Tuning a minibinder against a Bacillales sugar phosphate isomerase/epimerase

The target is a protein of the sugar phosphate isomerase/epimerase family from Bacillales, possibly just one domain of it. The site consists of several beta strands and the helices and loops around them.

Target sequence: VTPWPTAYSEILEWQWEEKLIPYWKKAADYAKEQGVKIAIELHAGILVHTPYTLLKLRAATNDAIGANLDPSHLWWQGIDPVAAIKILGRENAIHHFHAKDTYIDQENVNMYGLTDMQPYGNVQTRAWTFRTVGYGHNPQVWGEIISALRINGYDYVVSIEHEDPIMSIEEGFTKAVNNLKSVN

Starting 66-residue binder: GIRRVPARVEILDDDEDEDDRVDVFVVDETDDWEIVIAVERIRGERVIVISIRPAGSDISFVHLPL

Predicted starting complex, target first:
């Protein structure tokens, strides 16, 4: 794999035009007929991973397509979740929300880069680690996220997901619930 | 293939609407990761939630009202 293939933009364009849009147009049309919303998680490494690419897909399909917004995946892409909420909320494109935190170790970021992909268990040397709500960003940040969701018209669920390598699932869910209730 | 999986889902501080449910399915994409599809009906909203997890992950959710 070269770091800058001459055909990279053409490969991405082909993937969008020939694979992604045809599939999701059919899925979105059916979902809309059935009164169902589709919520796609904006995960690094896939074609639809930012507010921009989500809105691009939505524009090419219909408004049954929206985001499953997870701040943890936005943070390790360098995206401010509050800004993403404002961008997507203006379009009524936030269909679901996952509450998961990310710890950013700035010293490791400065050594390896934010998007470095060391094995997930290397918590001491990774640039970022998924954490239980409140263990990557403090309550003020989570309060700002919850407020942004409300102001921008999101009134559905806050779905807690556990991927913390440092806490058990029982401790993680308990603490995430308590932390979210404190700022909800 | 698409397979339904047993997933632990709790919906907290809801009046336990008897029609609320979440069904979870997994689509194996690679040996390393899989697509998780959660089909939700909560408070009359029907949402298909698509996320990506490492293959073999335990799948559990706790939902809070906003």
């Amino acid at each position: 794999v070269t770091p800058w293939p001459t055909a990279y933009s053409e490969i991405l364009e082909w993937q969008w035009e020939e694979k992604l849009i045809p599939y999701w147009k059919k899925a979105a049309d059916y979902a809309k007929e059935q009164g169902v919303k589709i919520a796609i998680e904006l995960h690094a490494g896939i074609l639809v991973h930012t507010p921009y690419t989500l809105l691009k897909l939505r524009a090419a399909t219909n408004d049954a397509i929206g985001a499953n917004l997870d701040p943890s995946h936005l943070w390790w892409q360098g995206i401010d979740p509050v800004a993403a909420i404002k961008i997507l909320g203006r379009e009524n494109a936030i269909h679901h929300f996952h509450a998961k935190d990310t710890y950013i170790d700035q010293e490791n970021v400065n050594m390896y880069g934010l998007t470095d992909m060391q094995p997930y268990g290397n918590v001491q040397t990774r640039a970022w680690t998924f954490r239980t709500v409140g263990y990557g960003h403090n309550p003020q940040v989570w309060g700002e996220i919850i407020s942004a969701l409300r102001i921008n018209g999101y009134d559905y669920v806050v779905s807690i997901e556990h991927e913390d390598p440092i806490m058990s699932i029982e401790e993680g869910f308990t603490k995430a619930v308590n932390n979210l209730k404190s700022v909800n | 293939g698409i397979r339904r999986v047993p997933a632990r889902v709790e919906i907290l501080d809801d009046d336990e609407d008897e029609d609320d449910r979440v069904d979870v399915f997994v689509v194996d994409e690679t040996d390393d990761w899989e697509i998780v599809i959660a089909v939700e009906r909560i408070r009359g909203e029907r949402v298909i939630v698509i996320s990506i997890r490492p293959a073999g992950s335990d799948i559990s959710f706790v939902h809070l009202p906003l």

The binder's fourth strand pairs its backbone with the target's Lys37 to Glu41, and its fifth strand and tail pair with the target's Tyr156 to Ile160. All structures and binding changes here are computed, and none is measured in the lab. Each trial modifies the current lead, initially the starting design, and is compared with it. Substitutions always refer to the binder.

Trial 1 is Glu40Gln + Ile50Val. Glu40 hydrogen bonds to the target's His96 and Tyr156, and Ile50 rests against the target's Trp24. Affinity is expected to stay about the same. Gln40 keeps only the His96 bond, while the shorter Val50 loses Trp24 but retains its backbone pairing, which may matter more here.

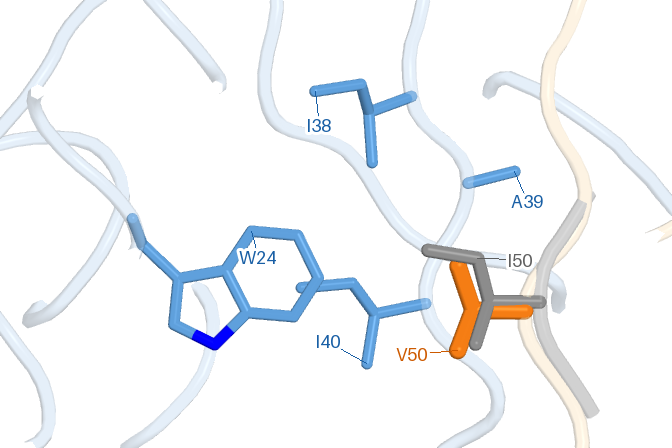
Ile50Val, with the old side chain in gray, the new one in orange and target residues, including Trp24 and Ala39, in blue. Here and below, any dashes link polar atoms that lie close in one sampled model; the discussion ignores those that don't recur across predictions.

Trial 2 combines Glu45Arg + Ile48Ala. Glu45 forms a salt bridge with the target's Lys37, and Ile48 contacts the target's Val36. No real change in affinity is expected. Arg45 finds an oppositely charged partner in the target's Asp155, and Ala48 gives up Val36 but keeps its backbone bonds. Both could be harmless, or a gain could be cancelling a loss.

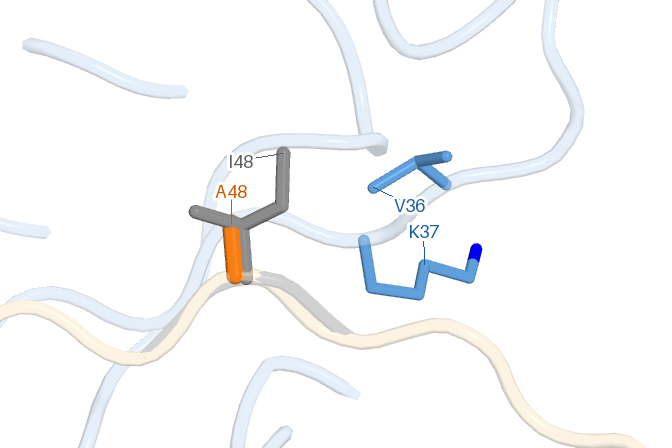
Ile48Ala beside the target's Val36 and Lys37.

Trial 3, Ser60Asp + Phe61Ile, replaces residues lying against the target's Phe173 and Glu161, respectively. The pair is expected to reduce affinity and is dropped. Asp60 still meets Phe173, while Ile61 only grazes the target. A carboxylate beside a hydrophobic ring may be unfavorable, and losing the contact of Phe61 could contribute, but the effects cannot be separated.

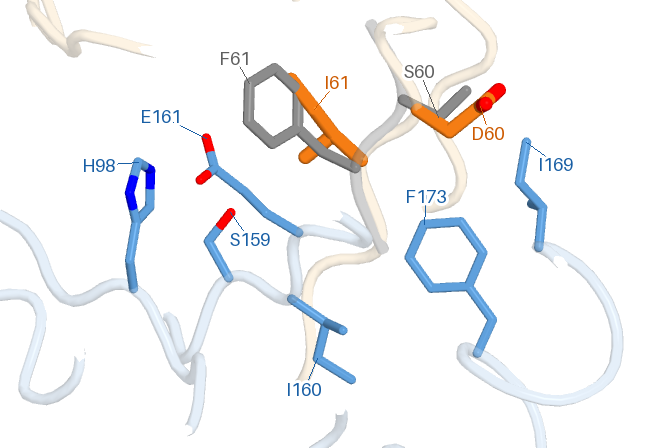
Ser60Asp + Phe61Ile near the target's Ile160, Glu161 and Phe173.

Trial 4 makes Arg53Met + His63Asn. Arg53 has a salt bridge to the target's Glu161, while His63 sits against the target's Val157 and Ser159 and hydrogen bonds to the serine. Expected affinity is essentially unchanged. Asn63 reproduces the histidine's contacts, and Met53 touches Glu161 without a charge, suggesting that the salt bridge is dispensable.

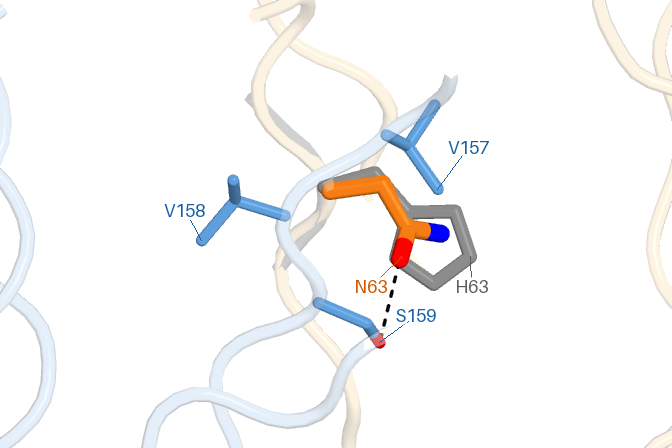
His63Asn with the target's Val157, Val158 and Ser159.

In trial 5, Ile42Arg + Ile52Glu, the first isoleucine contacts the target's Tyr156 and Val157, and the second the target's His43 and Ile46. This is expected to leave affinity about where it is. Arg42 keeps both neighbors, probably through its long aliphatic stem. Glu52 loses Ile46, while the binder's Trp33 picks up the target's Met117, Trp128 and Phe130, possibly compensating.

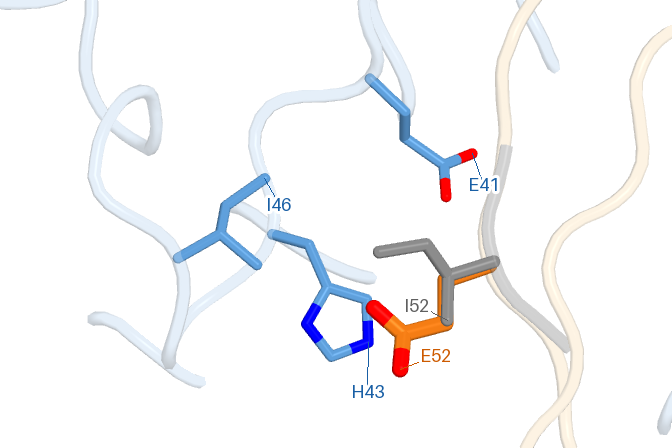
Ile52Glu next to the target's Glu41, His43 and Ile46.

Trial 6 is Ile52Pro + Ser57Ala. Besides its side-chain contacts, Ile52 makes a backbone hydrogen bond to the target's Glu41, whereas Ser57 has no steady partner. Again, little change in affinity is expected. Proline, which has no amide hydrogen, loses that bond but still touches the target's His43 and Ile46, and Ala57 stays free. This end of the strand appears forgiving.

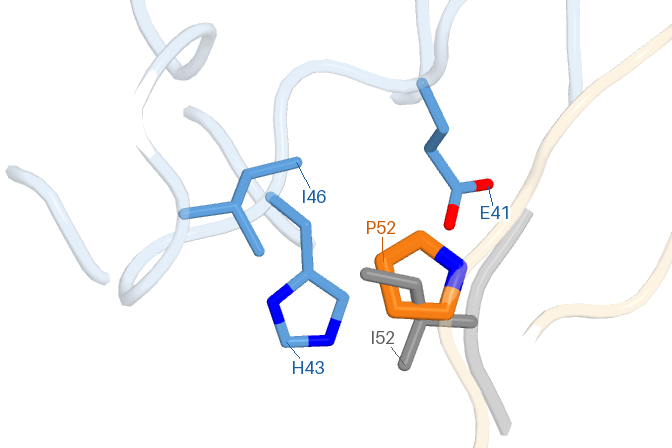
Ile52Pro alongside the target's Glu41, His43 and Ile46.

Trial 7 introduces Arg46Asp + Val47Glu. Arg46 hydrogen bonds to the backbone of the target's Gln34, and Val47 lies against the target's Lys37 and Tyr156. Affinity is expected to hold steady. Asp46 loses Gln34 but preserves the strand pairing. Glu47 hydrogen bonds to the target's His96 just as the binder's Glu40 lets go of it, so one carboxylate may be standing in for the other.

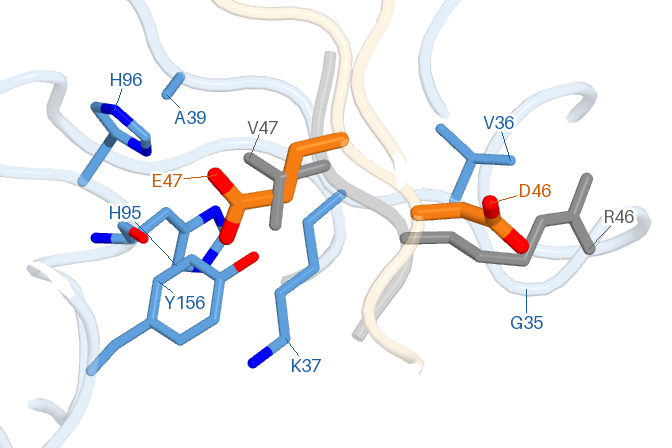
Arg46Asp + Val47Glu among the target's Val36, Lys37, His96 and Tyr156.

Trial 8, Asp13Tyr + Arg53Lys, changes a loop residue with no steady contact and the arginine that pairs with the target's Glu161. The expected effect on affinity is negligible. Tyr13 reaches the target's Val157. Lys53 bridges the target's Glu161 and Glu163 but also approaches the target's Lys100, where repulsion may offset the attraction.

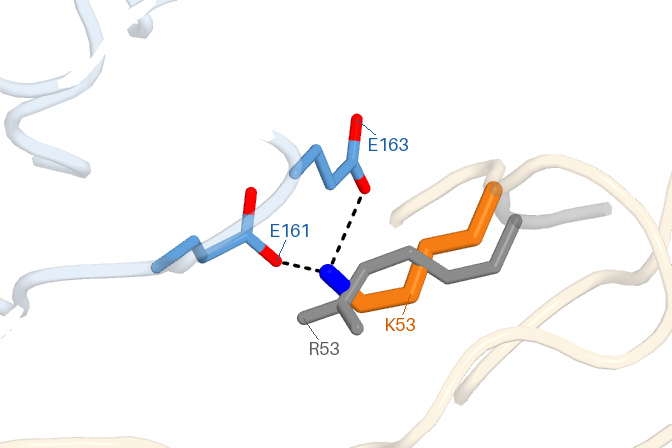
Arg53Lys with the target's Glu161 and Glu163.

Trial 9 is Arg53His + Phe61Thr, and both original residues lean on the target's Glu161. These substitutions are expected neither to enhance nor to reduce affinity appreciably. His53 hydrogen bonds to the target's Glu161 and Glu163, Thr61 makes only glancing contact, and the binder's Asp58 gains the target's Ile169. A ring at 61 thus seems optional, which casts some suspicion on Asp60 in trial 3.

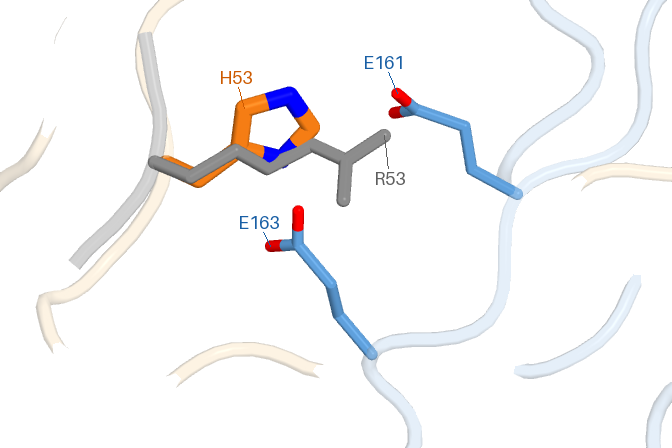
Arg53His facing the target's Glu161 and Glu163.

Trial 10 brings Glu45Arg + Phe61Tyr, altering the partners of the target's Lys37 and Glu161, respectively. The combination is expected to enhance affinity and becomes the current lead. Arg45 again forms a salt bridge with the target's Asp155 while resting on the target's Tyr156, and Tyr61 stays against Glu161. The new charge pairing may help, or a hydroxyl may suit the polar surroundings, though no new hydrogen bond appears for it. Since Arg45 brings no net gain alongside Ala48 in trial 2, credit remains shared.

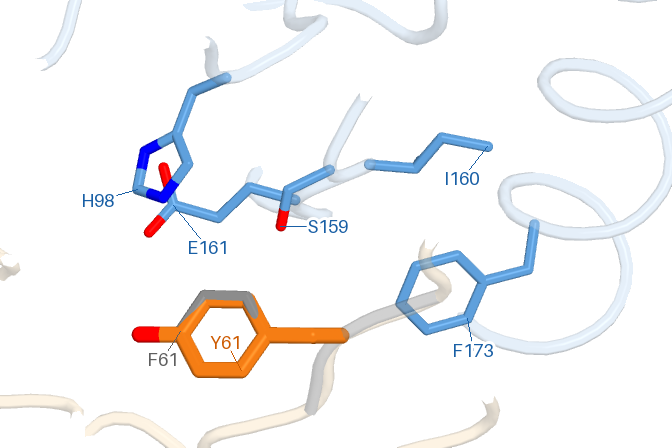
Phe61Tyr near the target's His98, Ser159, Glu161 and Phe173.

Trial 11 applies Ile42Leu + Pro54Arg to the new lead. Ile42 contacts the target's Tyr156 and Val157, and Pro54 just brushes the target's Glu163. Expected affinity hardly moves. Leu42 keeps only Tyr156, while Arg54 reaches the target's Tyr120 and makes a backbone hydrogen bond to Glu163. These gains may be too peripheral to matter, or may merely balance the loss.

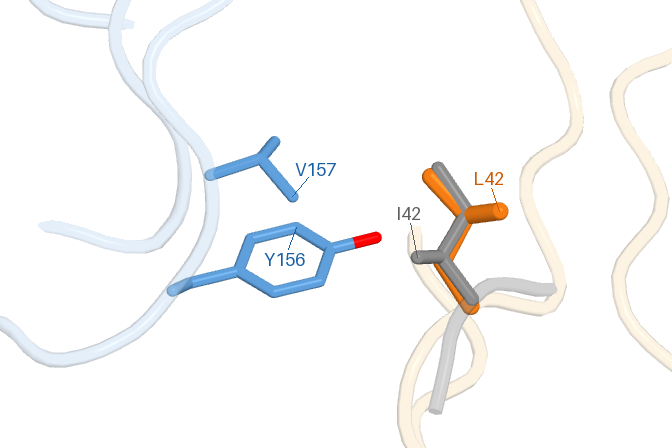
Ile42Leu beside the target's Tyr156 and Val157.

Trial 12 is Glu40Ser + Val62Phe. Glu40 bonds to the target's His96 and Tyr156, and Val62 nestles against the target's Ile160 and Phe173. The expected result is reduced affinity, so neither is kept. Ser40 retains Tyr156 but loses His96, which has a hydrogen bond from the binder in both trials 1 and 7. Phe62 keeps the valine's neighbors without adding any and may be too bulky. Either could be responsible.

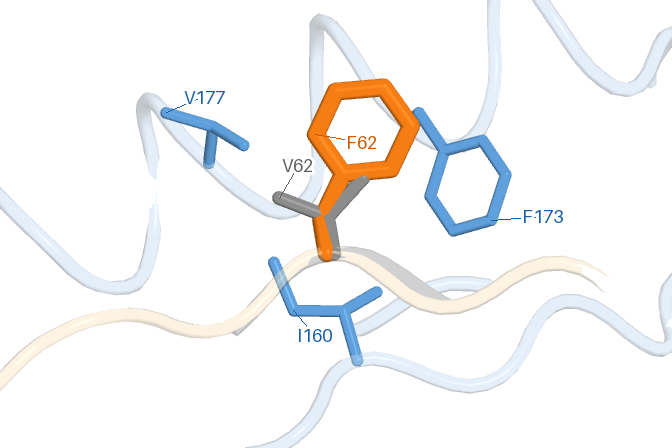
Val62Phe against the target's Ile160, Phe173 and Val177.

Trial 13 pairs Glu16Pro + Leu64Ile. Glu16 sits in a loop with no steady target contact, while Leu64 touches the target's Ile160, Val177 and Leu180. Together they are expected to enhance affinity, and this design takes over as the current lead. The contacts do not explain why: Pro16 has no steady partner either, and Ile64 keeps only Leu180 and its backbone pairing with the target's Val158. Proline might stiffen the loop, and beta-branched isoleucine generally favors strands, but both ideas are conjecture.

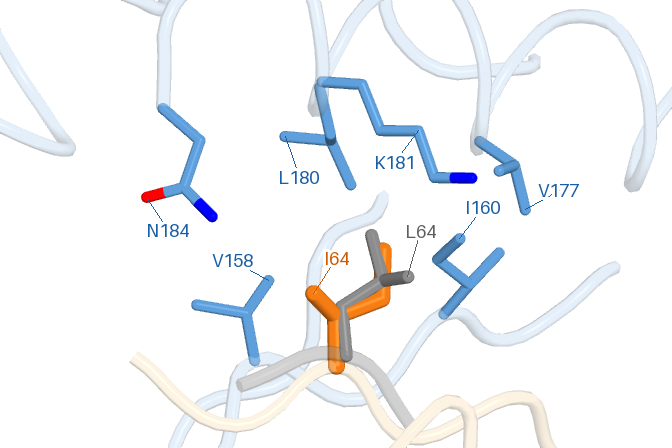
Leu64Ile among the target's Val158, Ile160, Val177 and Leu180.

Trial 14 makes Ser51Asp + Arg53Lys. Ser51 touches the target's Glu41, and in this lead Arg53 bridges the target's Glu161 and Glu163. Affinity is expected to remain similar. Asp51 gains a hydrogen bond to the target's Asn68 but sits close to the like charges of Glu41 and Glu161. Lys53 keeps the salt bridges and again nears the target's Lys100. Attraction and repulsion plausibly cancel.

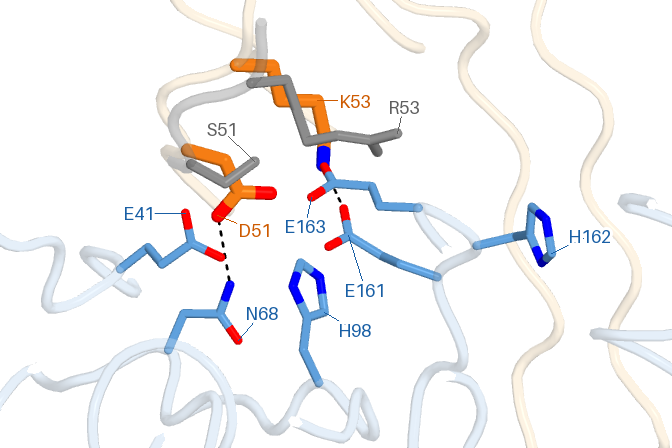
Ser51Asp + Arg53Lys with the target's Glu41, Asn68, Glu161 and Glu163.

In trial 15, Trp33Ile + Ile42Trp, the outgoing tryptophan only skims the target's His43, and the isoleucine rests on the target's Tyr156 and Val157. This is expected to reduce affinity, and the current lead stands. Ile33 has no steady contact, and Trp42 keeps the same neighbors. With arginine and leucine tolerated at 42, the broad, rigid indole may fit poorly there, or Trp33 may support the binder's own fold.

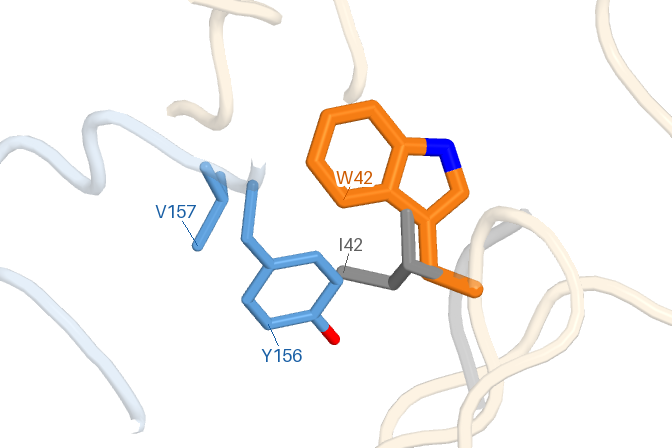
Ile42Trp next to the target's Tyr156 and Val157.

Trial 16 is Val49Leu + His63Ala. Val49 sits against the target's Asn68 and His96, and His63 against the target's Val157 and Ser159. The pair is expected to reduce affinity sharply and is discarded. Leu49 loses Asn68, Ala63 loses Ser159 entirely, and the binder's Glu40 and Val47 stop packing against His96. Leucine may disturb a snug fit while alanine leaves a gap, though their shares are unknown.

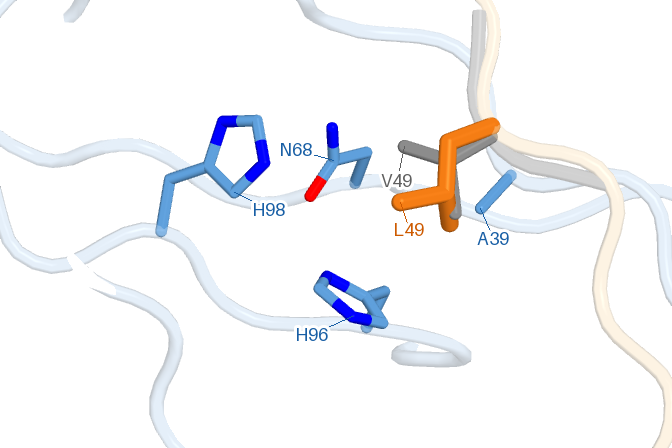
Val49Leu amid the target's Ala39, Asn68, His96 and His98.

Trial 17, Arg53Asn + His63Ile, replaces the arginine bridging the target's Glu161 and Glu163 and the histidine bonded to the target's Ser159. No appreciable shift in affinity is expected. Asn53 scarcely reaches the glutamates, and Ile63 contacts the target's Val157 and Ser159 without a hydrogen bond. Filling the space at 63 therefore seems more important than bonding to the serine.

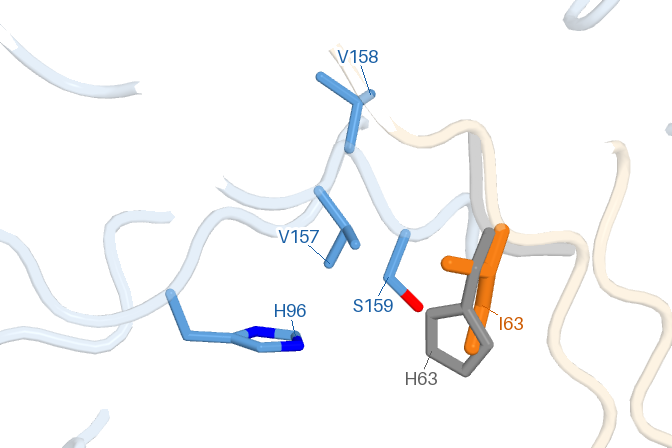
His63Ile beside the target's His96, Val157 and Ser159.

The best design overall is the one from trial 13, carrying Glu16Pro + Glu45Arg + Phe61Tyr + Leu64Ile. It is expected to have higher affinity than the start, and its interface is predicted with confidence.

Final sequence: GIRRVPARVEILDDDPDEDDRVDVFVVDETDDWEIVIAVERIRGRRVIVISIRPAGSDISYVHIPL

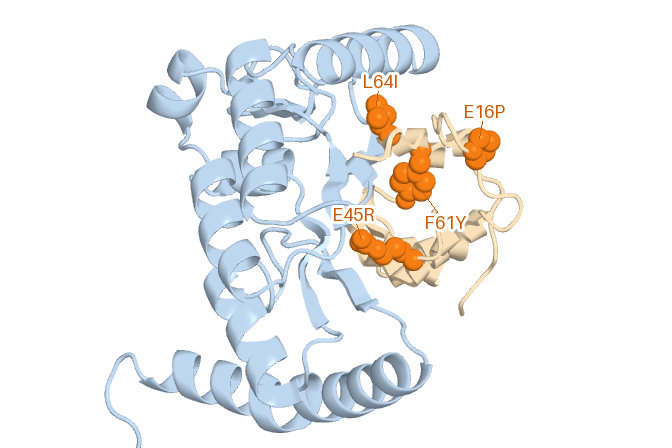
The final complex, with the target in pale blue, the binder in pale orange and the side chains that differ from the start as orange spheres.

For this target, the predictions favor a binder that keeps its backbone pairing on both sides, with binder positions 46, 48 and 50 along the target's Lys37 to Glu41, and 62, 64 and 66 along the target's Tyr156 to Ile160. They favor compact, branched hydrophobic residues at 49, 62 and 64: valine against the target's Asn68 and His96, valine against the target's Ile160 and Phe173, and isoleucine against the target's Leu180. Position 63 appears to need enough side chain to reach the target's Ser159, as histidine, asparagine and isoleucine do, and a hydrogen bond to the target's His96, usually from position 40, looks worth keeping. Arg45 with Tyr61, and Pro16 with Ile64, are supported as pairs. Positions 52 and 53 accept varied chemistry, with no evident need for a salt bridge at 53.

The predictions argue most strongly against Leu49 with Ala63, and also against Asp60 with Ile61, Ser40 with Phe62, and Ile33 with Trp42. None of these substitutions is tested alone, but the pattern suggests avoiding extra bulk at 42, 49 and 62, very short side chains at 40 and 63, and a negative charge beside the target's Phe173.